The target was a secreted protein from Streptomyces.

Target sequence: MNRLRRTMTAALALAAVLAATGAEQGGCAPATDDKGRVTGDRGSACLFVPHIPFVEAGRLTGRVDQTCYEAVLESTVTVTLEKKTPGGWQEVAREQYAKAPALRVTKSRTVTTACVPGAYRTRYYATVQALKEPDGMADKGGAFTGPQVIGKEQCP

Starting minibinder sequence: MKMSDEELKAKAKEFMEKAKKAKSSEEIKKLARDALLEINPNFDPEQVDLLSEGIEKKVPKDLKKAEDLAYKSFKVANDQND

Computed backbone of the complex, before any changes:
Amino acid sequence: MNRLRRTMTAALALAAVLAATGAEQGGCAPATDDKGRVTGDRGSACLFVPHIPFVEAGRLTGRVDQTCYEAVLESTVTVTLEKKTPGGWQEVAREQYAKAPALRVTKSRTVTTACVPGAYRTRYYATVQALKEPDGMADKGGAFTGPQVIGKEQCP
Amino acid sequence: MKMSDEELKAKAKEFMEKAKKAKSSEEIKKLARDALLEINPNFDPEQVDLLSEGIEKKVPKDLKKAEDLAYKSFKVANDQND
């Protein structure tokens, strides 16, 4: 379906733009916007789109989508789920991916844990070394999403 | 059939021994291409071209950095081998 592909391409372009608005910046990451994305400026090889937490197959899941538009020598992405507590945000799950994705192929980086009701956010931190700057500093950044309430009915 | 990190490092050293004996930049680039495709026969042709060119340009400038770049490039090929 050629029109569906063009629509999906436009949605991907819109998602890249909305990614700048869909998540909150946090941690010791380099400068990112208040939505927590490593921006795809001229200095970054990859675009990261974090998603609010959801339940899939009975498990609480955090996800960040990574698409690299330049060849990458190294890519480390840490994805965490954080639960809101009276004292702040507490890490409840962590997963690390140290594999460079194929050029222009979107890879989902996920973390899952037992489904427990609560308010959660997805956080990621990434370090990316582009091929064009093999001796340069790696691009570093991270972000987190706005909170998502996971209700009892969502957890089996 | 993913290669271990130790195997990738060994392959990078093996590549460098051949690259030091190469008579031209084209030969170095071919050696790098061959190594990448040996690791991942289905490796993306655009990435093969970019990585092999990067390695070829580094070899005459800094052998130690070229070996590191070869190792990292081989790891990319290995990581994307499904």

All complexes described here were modelled, and the binding outcomes are predictions drawn from them, not measurements.

The first trial made L50A in helix 3 of the starting design, where Leu50 grazed the target's Ala71 and Leu131. Between the variant and the parent (the best design so far), neither was predicted to be the better binder, and the parent was kept. Ala50 retained only a faint contact with Leu131, so the leucine probably contributed little in this design.

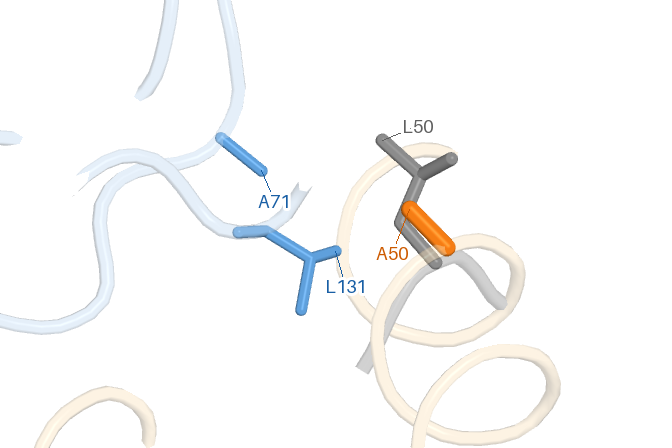
L50A beside the target's Ala71 and Leu131, with the old side chain in gray, the new one in orange and target residues in blue. Each close-up shows one of several predicted models, with close polar atoms joined by dashes; the text goes by what most predictions agree on, which may be fewer bonds.

S73D changed the binder's Ser73, a helix 4 residue in light contact with the target's Leu73. Predicted binding got far worse, and the serine stayed. The variant could not be placed reliably on the target. A plausible reason is that a carboxylate next to a leucine has to shed water without gaining a polar partner.

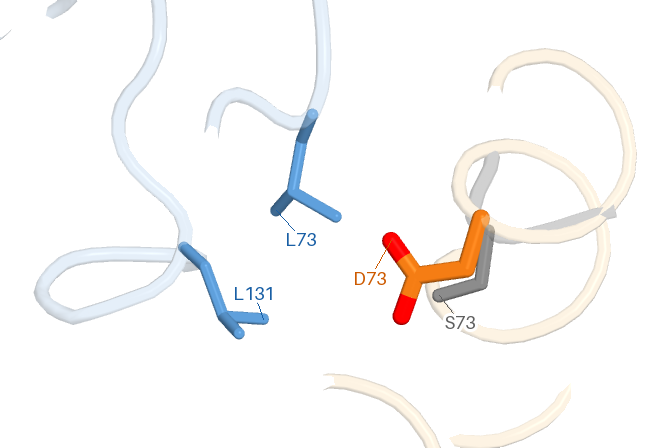
S73D, laid onto the parent's pose, with the target's Leu73 and Leu131.

Q80H replaced Gln80 in helix 4, which hydrogen-bonded to the target backbone at Ala100 and Pro101 and rested against Pro101 and Ala102. With histidine in place, the binder was expected to bind about as before, so the mutation was not carried forward. His80 kept the bond to Ala100 and the contact with Ala102 but let go of Pro101, while the binder's Lys65 came against the target's Asp135. These changes may have been minor or may have offset each other.

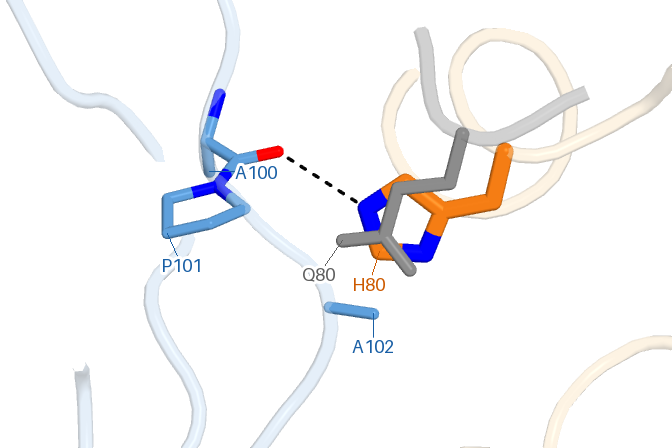
Q80H with the target's Ala100, Pro101 and Ala102.

K75W put tryptophan in place of Lys75, which made a hydrogen bond from helix 4 to the backbone of the target's Ala98. The computed consequence was greatly weakened binding, and the lysine was retained. No dependable complex emerged. The loss of the hydrogen bond, the bulk of the indole ring or both could have been responsible.

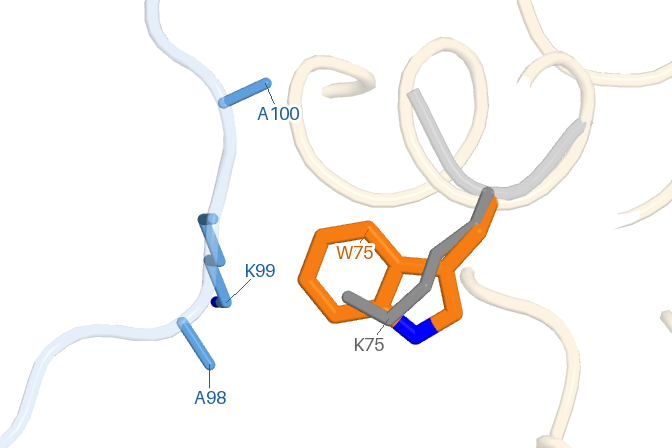
K75W, overlaid on the parent's pose, with the target's Ala98, Lys99 and Ala100.

Q80L returned to Gln80, with its hydrogen bonds and packing along the target loop from Ala100 to Ala102. The predicted effect on binding was strongly favorable, and the variant became the parent. Leu80 packed against Ala102, although its side chain could make no hydrogen bonds. Elsewhere, the binder's Gln47 gained a hydrogen bond to the target backbone at Leu103, its Lys72 gained one to the target's Gln129, and its Lys65 met the target's Asp135. Leucine probably suited the small nonpolar surface of Ala102 and may have let the wider interface settle better.

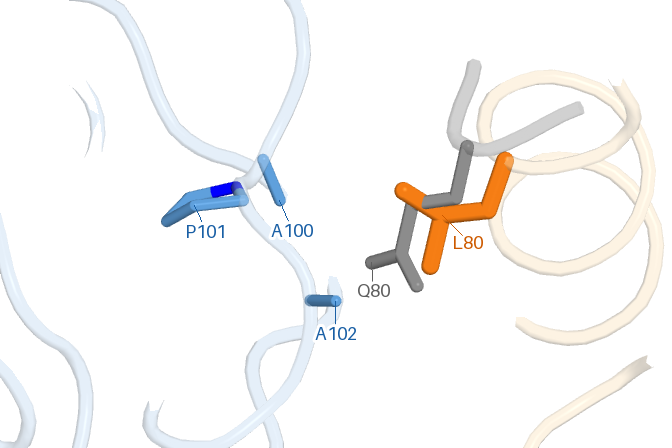
Q80L with the target's Ala100, Pro101 and Ala102.

K72R was made in helix 4 of the new parent, where Lys72 lay against the target's Leu73 and Glu74 and hydrogen-bonded to Gln129. The mutation was predicted to enhance affinity greatly, and it was carried forward with Q80L. Arg72 stayed on Leu73, formed a salt bridge with Glu74 and hydrogen-bonded to the target backbone at Pro134, giving up Gln129. The binder's Gln47 also picked up a contact with the target's Ala102. Arginine's longer reach and broad guanidinium group likely allowed it to engage an acid and a backbone carbonyl at once.

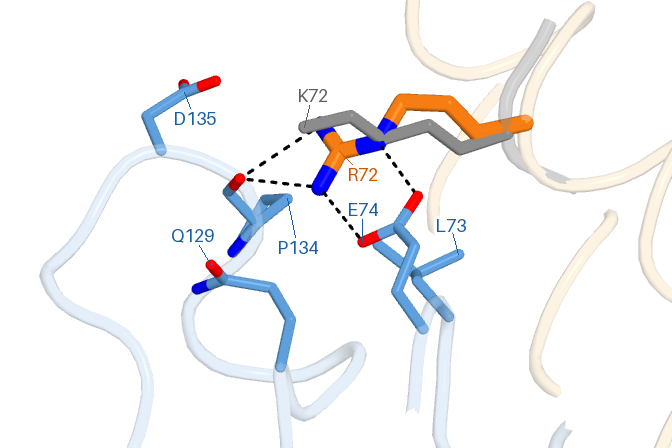
K72R among the target's Leu73, Glu74, Gln129, Pro134 and Asp135.

L69V shortened Leu69, another helix 4 residue resting on the target's Leu73. Of parent and variant, the parent was by far the better predicted binder and was kept. Val69 touched the target's Pro134 instead, and the binder's Lys65 gained a salt bridge with the target's Asp135. Neither appeared to make up for leaving Leu73, which valine was probably too short to reach. Valine is also less suited to a helix than leucine.

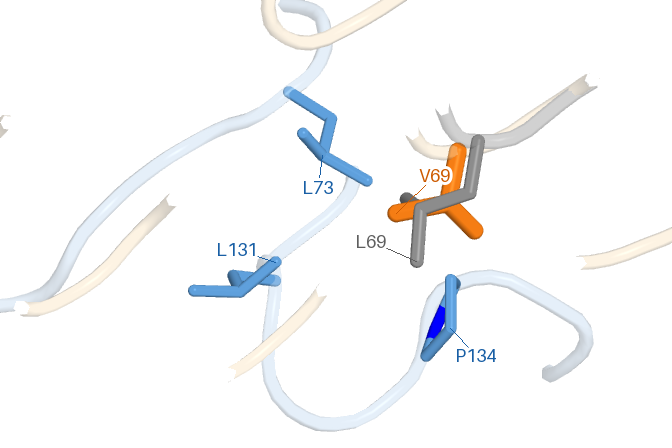
L69V with the target's Leu73, Leu131 and Pro134.

L80D exchanged Leu80, which sat against the target's Ala102, for aspartate. Modelled binding got much worse, and the leucine stayed. Asp80 made no lasting contact with the target, and the binder's Gln47 lost both its packing on Ala102 and its hydrogen bond to Leu103. A salt bridge appeared between the binder's Asp82 and the target's Lys99 but did not compensate. A short, charged side chain seemed a poor match for this nonpolar stretch of loop.

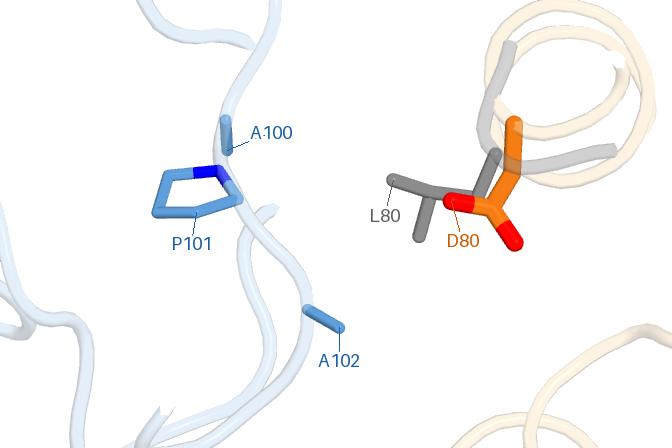
L80D with the target's Ala100, Pro101 and Ala102.

V76Y placed tyrosine at Val76, which packed from helix 4 onto the target's Leu73. With this mutation the binder was expected to hold the target far more loosely, and it was set aside. The modelling gave no trustworthy arrangement of the two proteins. The space that held a valine was probably too small for an aromatic ring.

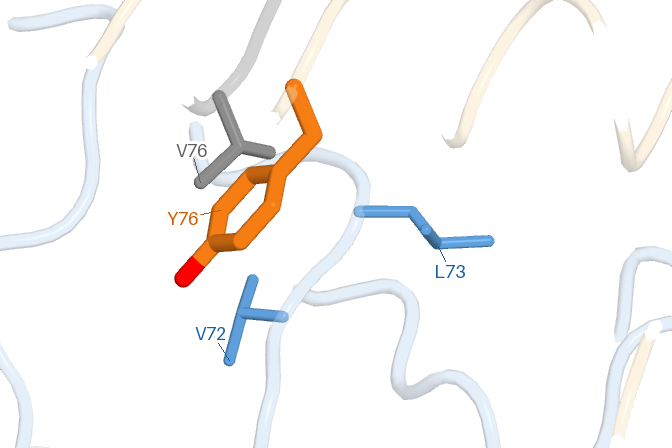
V76Y with the target's Val72 and Leu73.

D79S altered Asp79, a helix 4 residue lying against the target's Lys99. The predicted consequence was much weaker binding, so the aspartate was kept. Ser79 still touched Lys99 and added a backbone hydrogen bond to it, while the binder's Gln47 slipped off the target's Ala102. The contacts did not readily explain so large a drop. A negative charge near Lys99 may have helped even without a salt bridge.

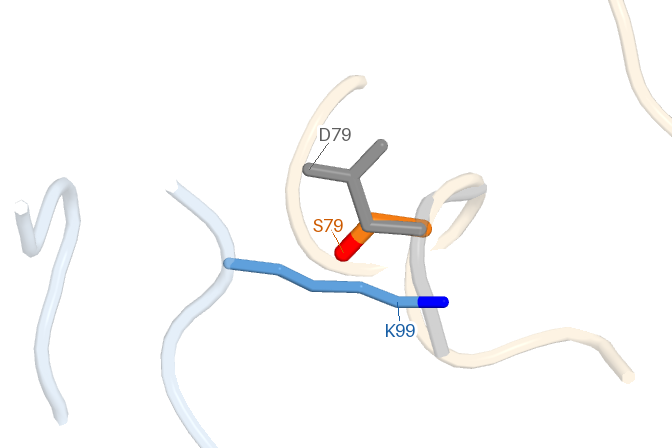
D79S beside the target's Lys99.

L50M revisited Leu50, which in the current parent packed against the target's Ala71. The computed effect on binding was unfavorable, and the parent was unchanged. Met50 kept Ala71 and also reached the target's Leu103, while the binder's Gln47 again lost Ala102. The added contact may not have repaid the cost of ordering a more flexible side chain.

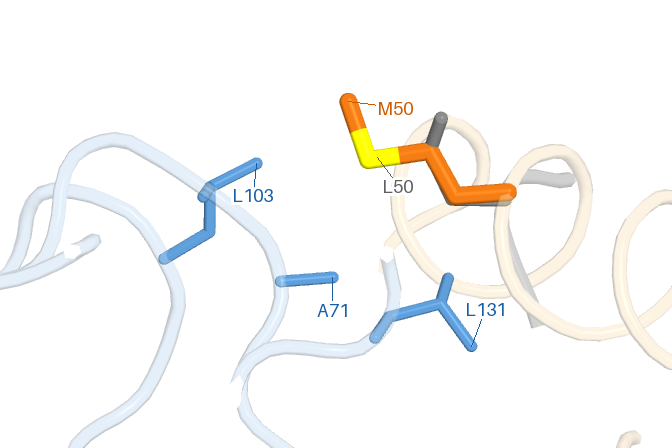
L50M with the target's Ala71, Leu103 and Leu131.

K21N changed Lys21 in helix 1, which had no consistent contact with the target. The mutation was predicted to leave affinity about the same and was not adopted. Asn21 also stayed clear of the target, which likely explained the result. The binder's Gln47 lost its contact with Ala102 here too, suggesting that this loss alone did not account for the earlier drops.

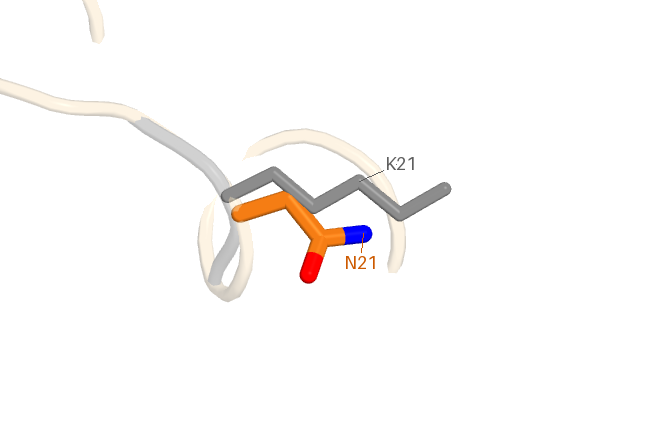
K21N, with no target residue near enough to be drawn.

R72T substituted threonine for Arg72, which engaged the target's Leu73, the charge of Glu74 and the backbone of Pro134. Of the two designs, the parent was predicted to bind far better, and it stayed. The variant had no well-defined bound position. Being short and uncharged, threonine presumably could neither pair with Glu74 nor span the gap to Pro134.

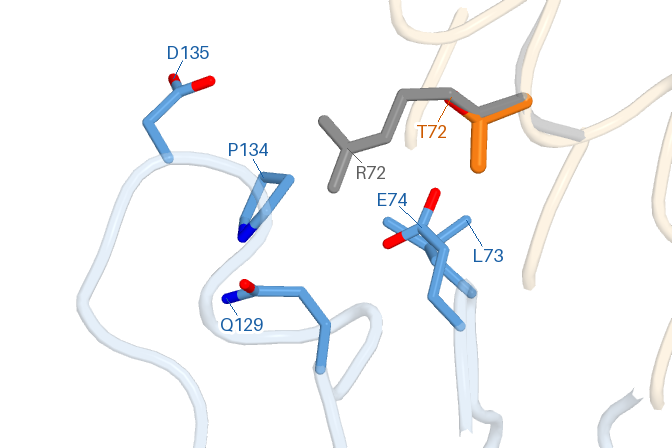
R72T, laid onto the parent's pose, with the target's Leu73, Glu74, Gln129, Pro134 and Asp135.

R72L tried leucine in place of the same arginine, with its packing, salt bridge and hydrogen bond. Predicted binding again got far worse, and Arg72 was retained. The complex was too uncertain for contacts to be read. Leucine could in principle pack on the target's Leu73, so the result suggested that this position also depended on charge and hydrogen bonding.

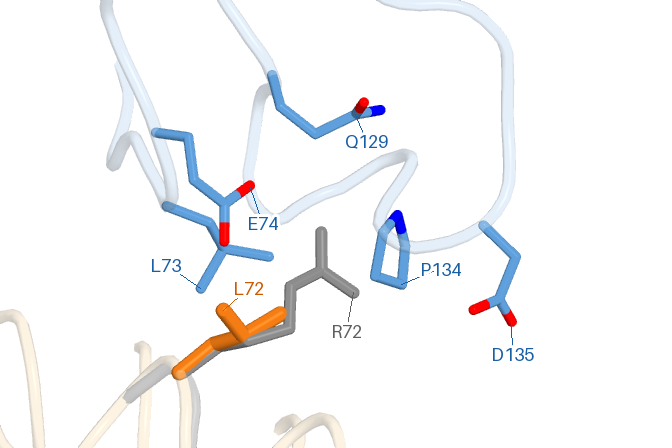
R72L, overlaid on the parent's pose, with the target's Leu73, Glu74, Gln129, Pro134 and Asp135.

L80M swapped Leu80, the partner of the target's Ala102, for methionine. With this change the binder was computed to bind much more loosely, and the leucine was kept. Met80 still lay on Ala102, and only the contact between that residue and the binder's Gln47 was lost, which did little to explain the outcome. Leucine's branched, less flexible shape may have mattered as well as its nonpolar character.

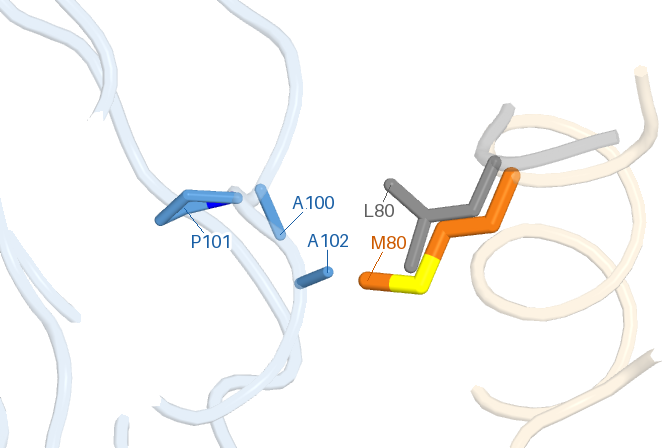
L80M with the target's Ala100, Pro101 and Ala102.

E46W replaced Glu46 in helix 3, which rested on the target's Leu103 and formed a salt bridge with Arg104. Compared with the parent, the variant was predicted to have greatly reduced affinity and was dropped. No reliable binding mode was found. Tryptophan removed the charge that paired with Arg104 and may also have crowded the loop.

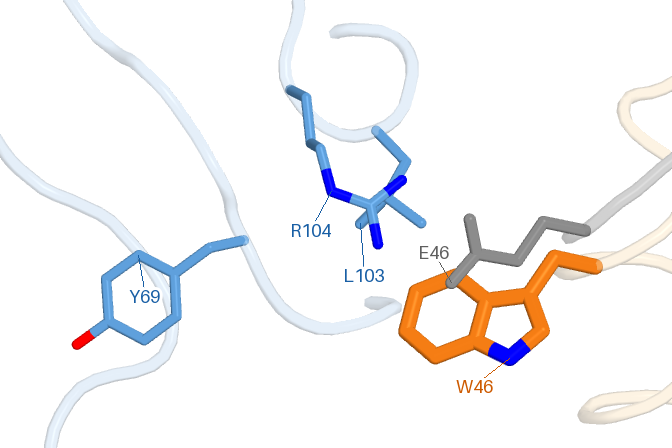
E46W, laid onto the parent's pose, with the target's Tyr69, Leu103 and Arg104.

The best design overall was K72R/Q80L, which had a confidently modelled interface and was predicted to bind far better than the starting design.

Final sequence: MKMSDEELKAKAKEFMEKAKKAKSSEEIKKLARDALLEINPNFDPEQVDLLSEGIEKKVPKDLKKAEDLAYRSFKVANDLND

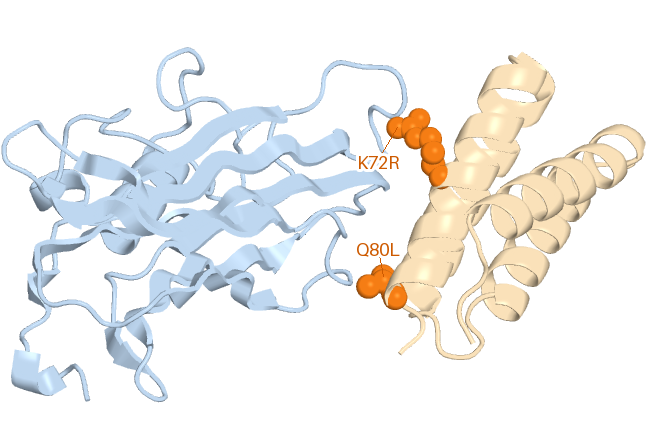
The final complex, with the target in pale blue, the binder in pale orange and the side chains changed by K72R/Q80L as orange spheres.

For this target, the predictions favored closely fitting nonpolar side chains on helices 3 and 4, flanked by complementary charges. The gains came from arginine at binder position 72, which joined the target's Leu73, Glu74 and Pro134, and from leucine at position 80 against Ala102. The binder's Leu69 and Val76 completed the cover over the target's Leu73, and leucine was preferred to methionine at position 50. Among the binder's polar residues, the predictions favored keeping Glu46 opposite Arg104, Asp79 beside Lys99, and Lys75, although its bond to Ala98 was absent from the final interface. The binder's Gln47 met the target's Ala102 and Leu103, its Leu51 met Leu131, and its Lys58 and Lys65 met Asp135, but none of these positions was varied.

The predictions disfavored large aromatic residues at binder positions 46, 75 and 76, aspartate at 73 or 80, and the uncharged replacements tried at 72 and 79. Even the conservative L69V and L80M were costly to predicted binding, so side-chain length and shape appeared to count as well as chemical class.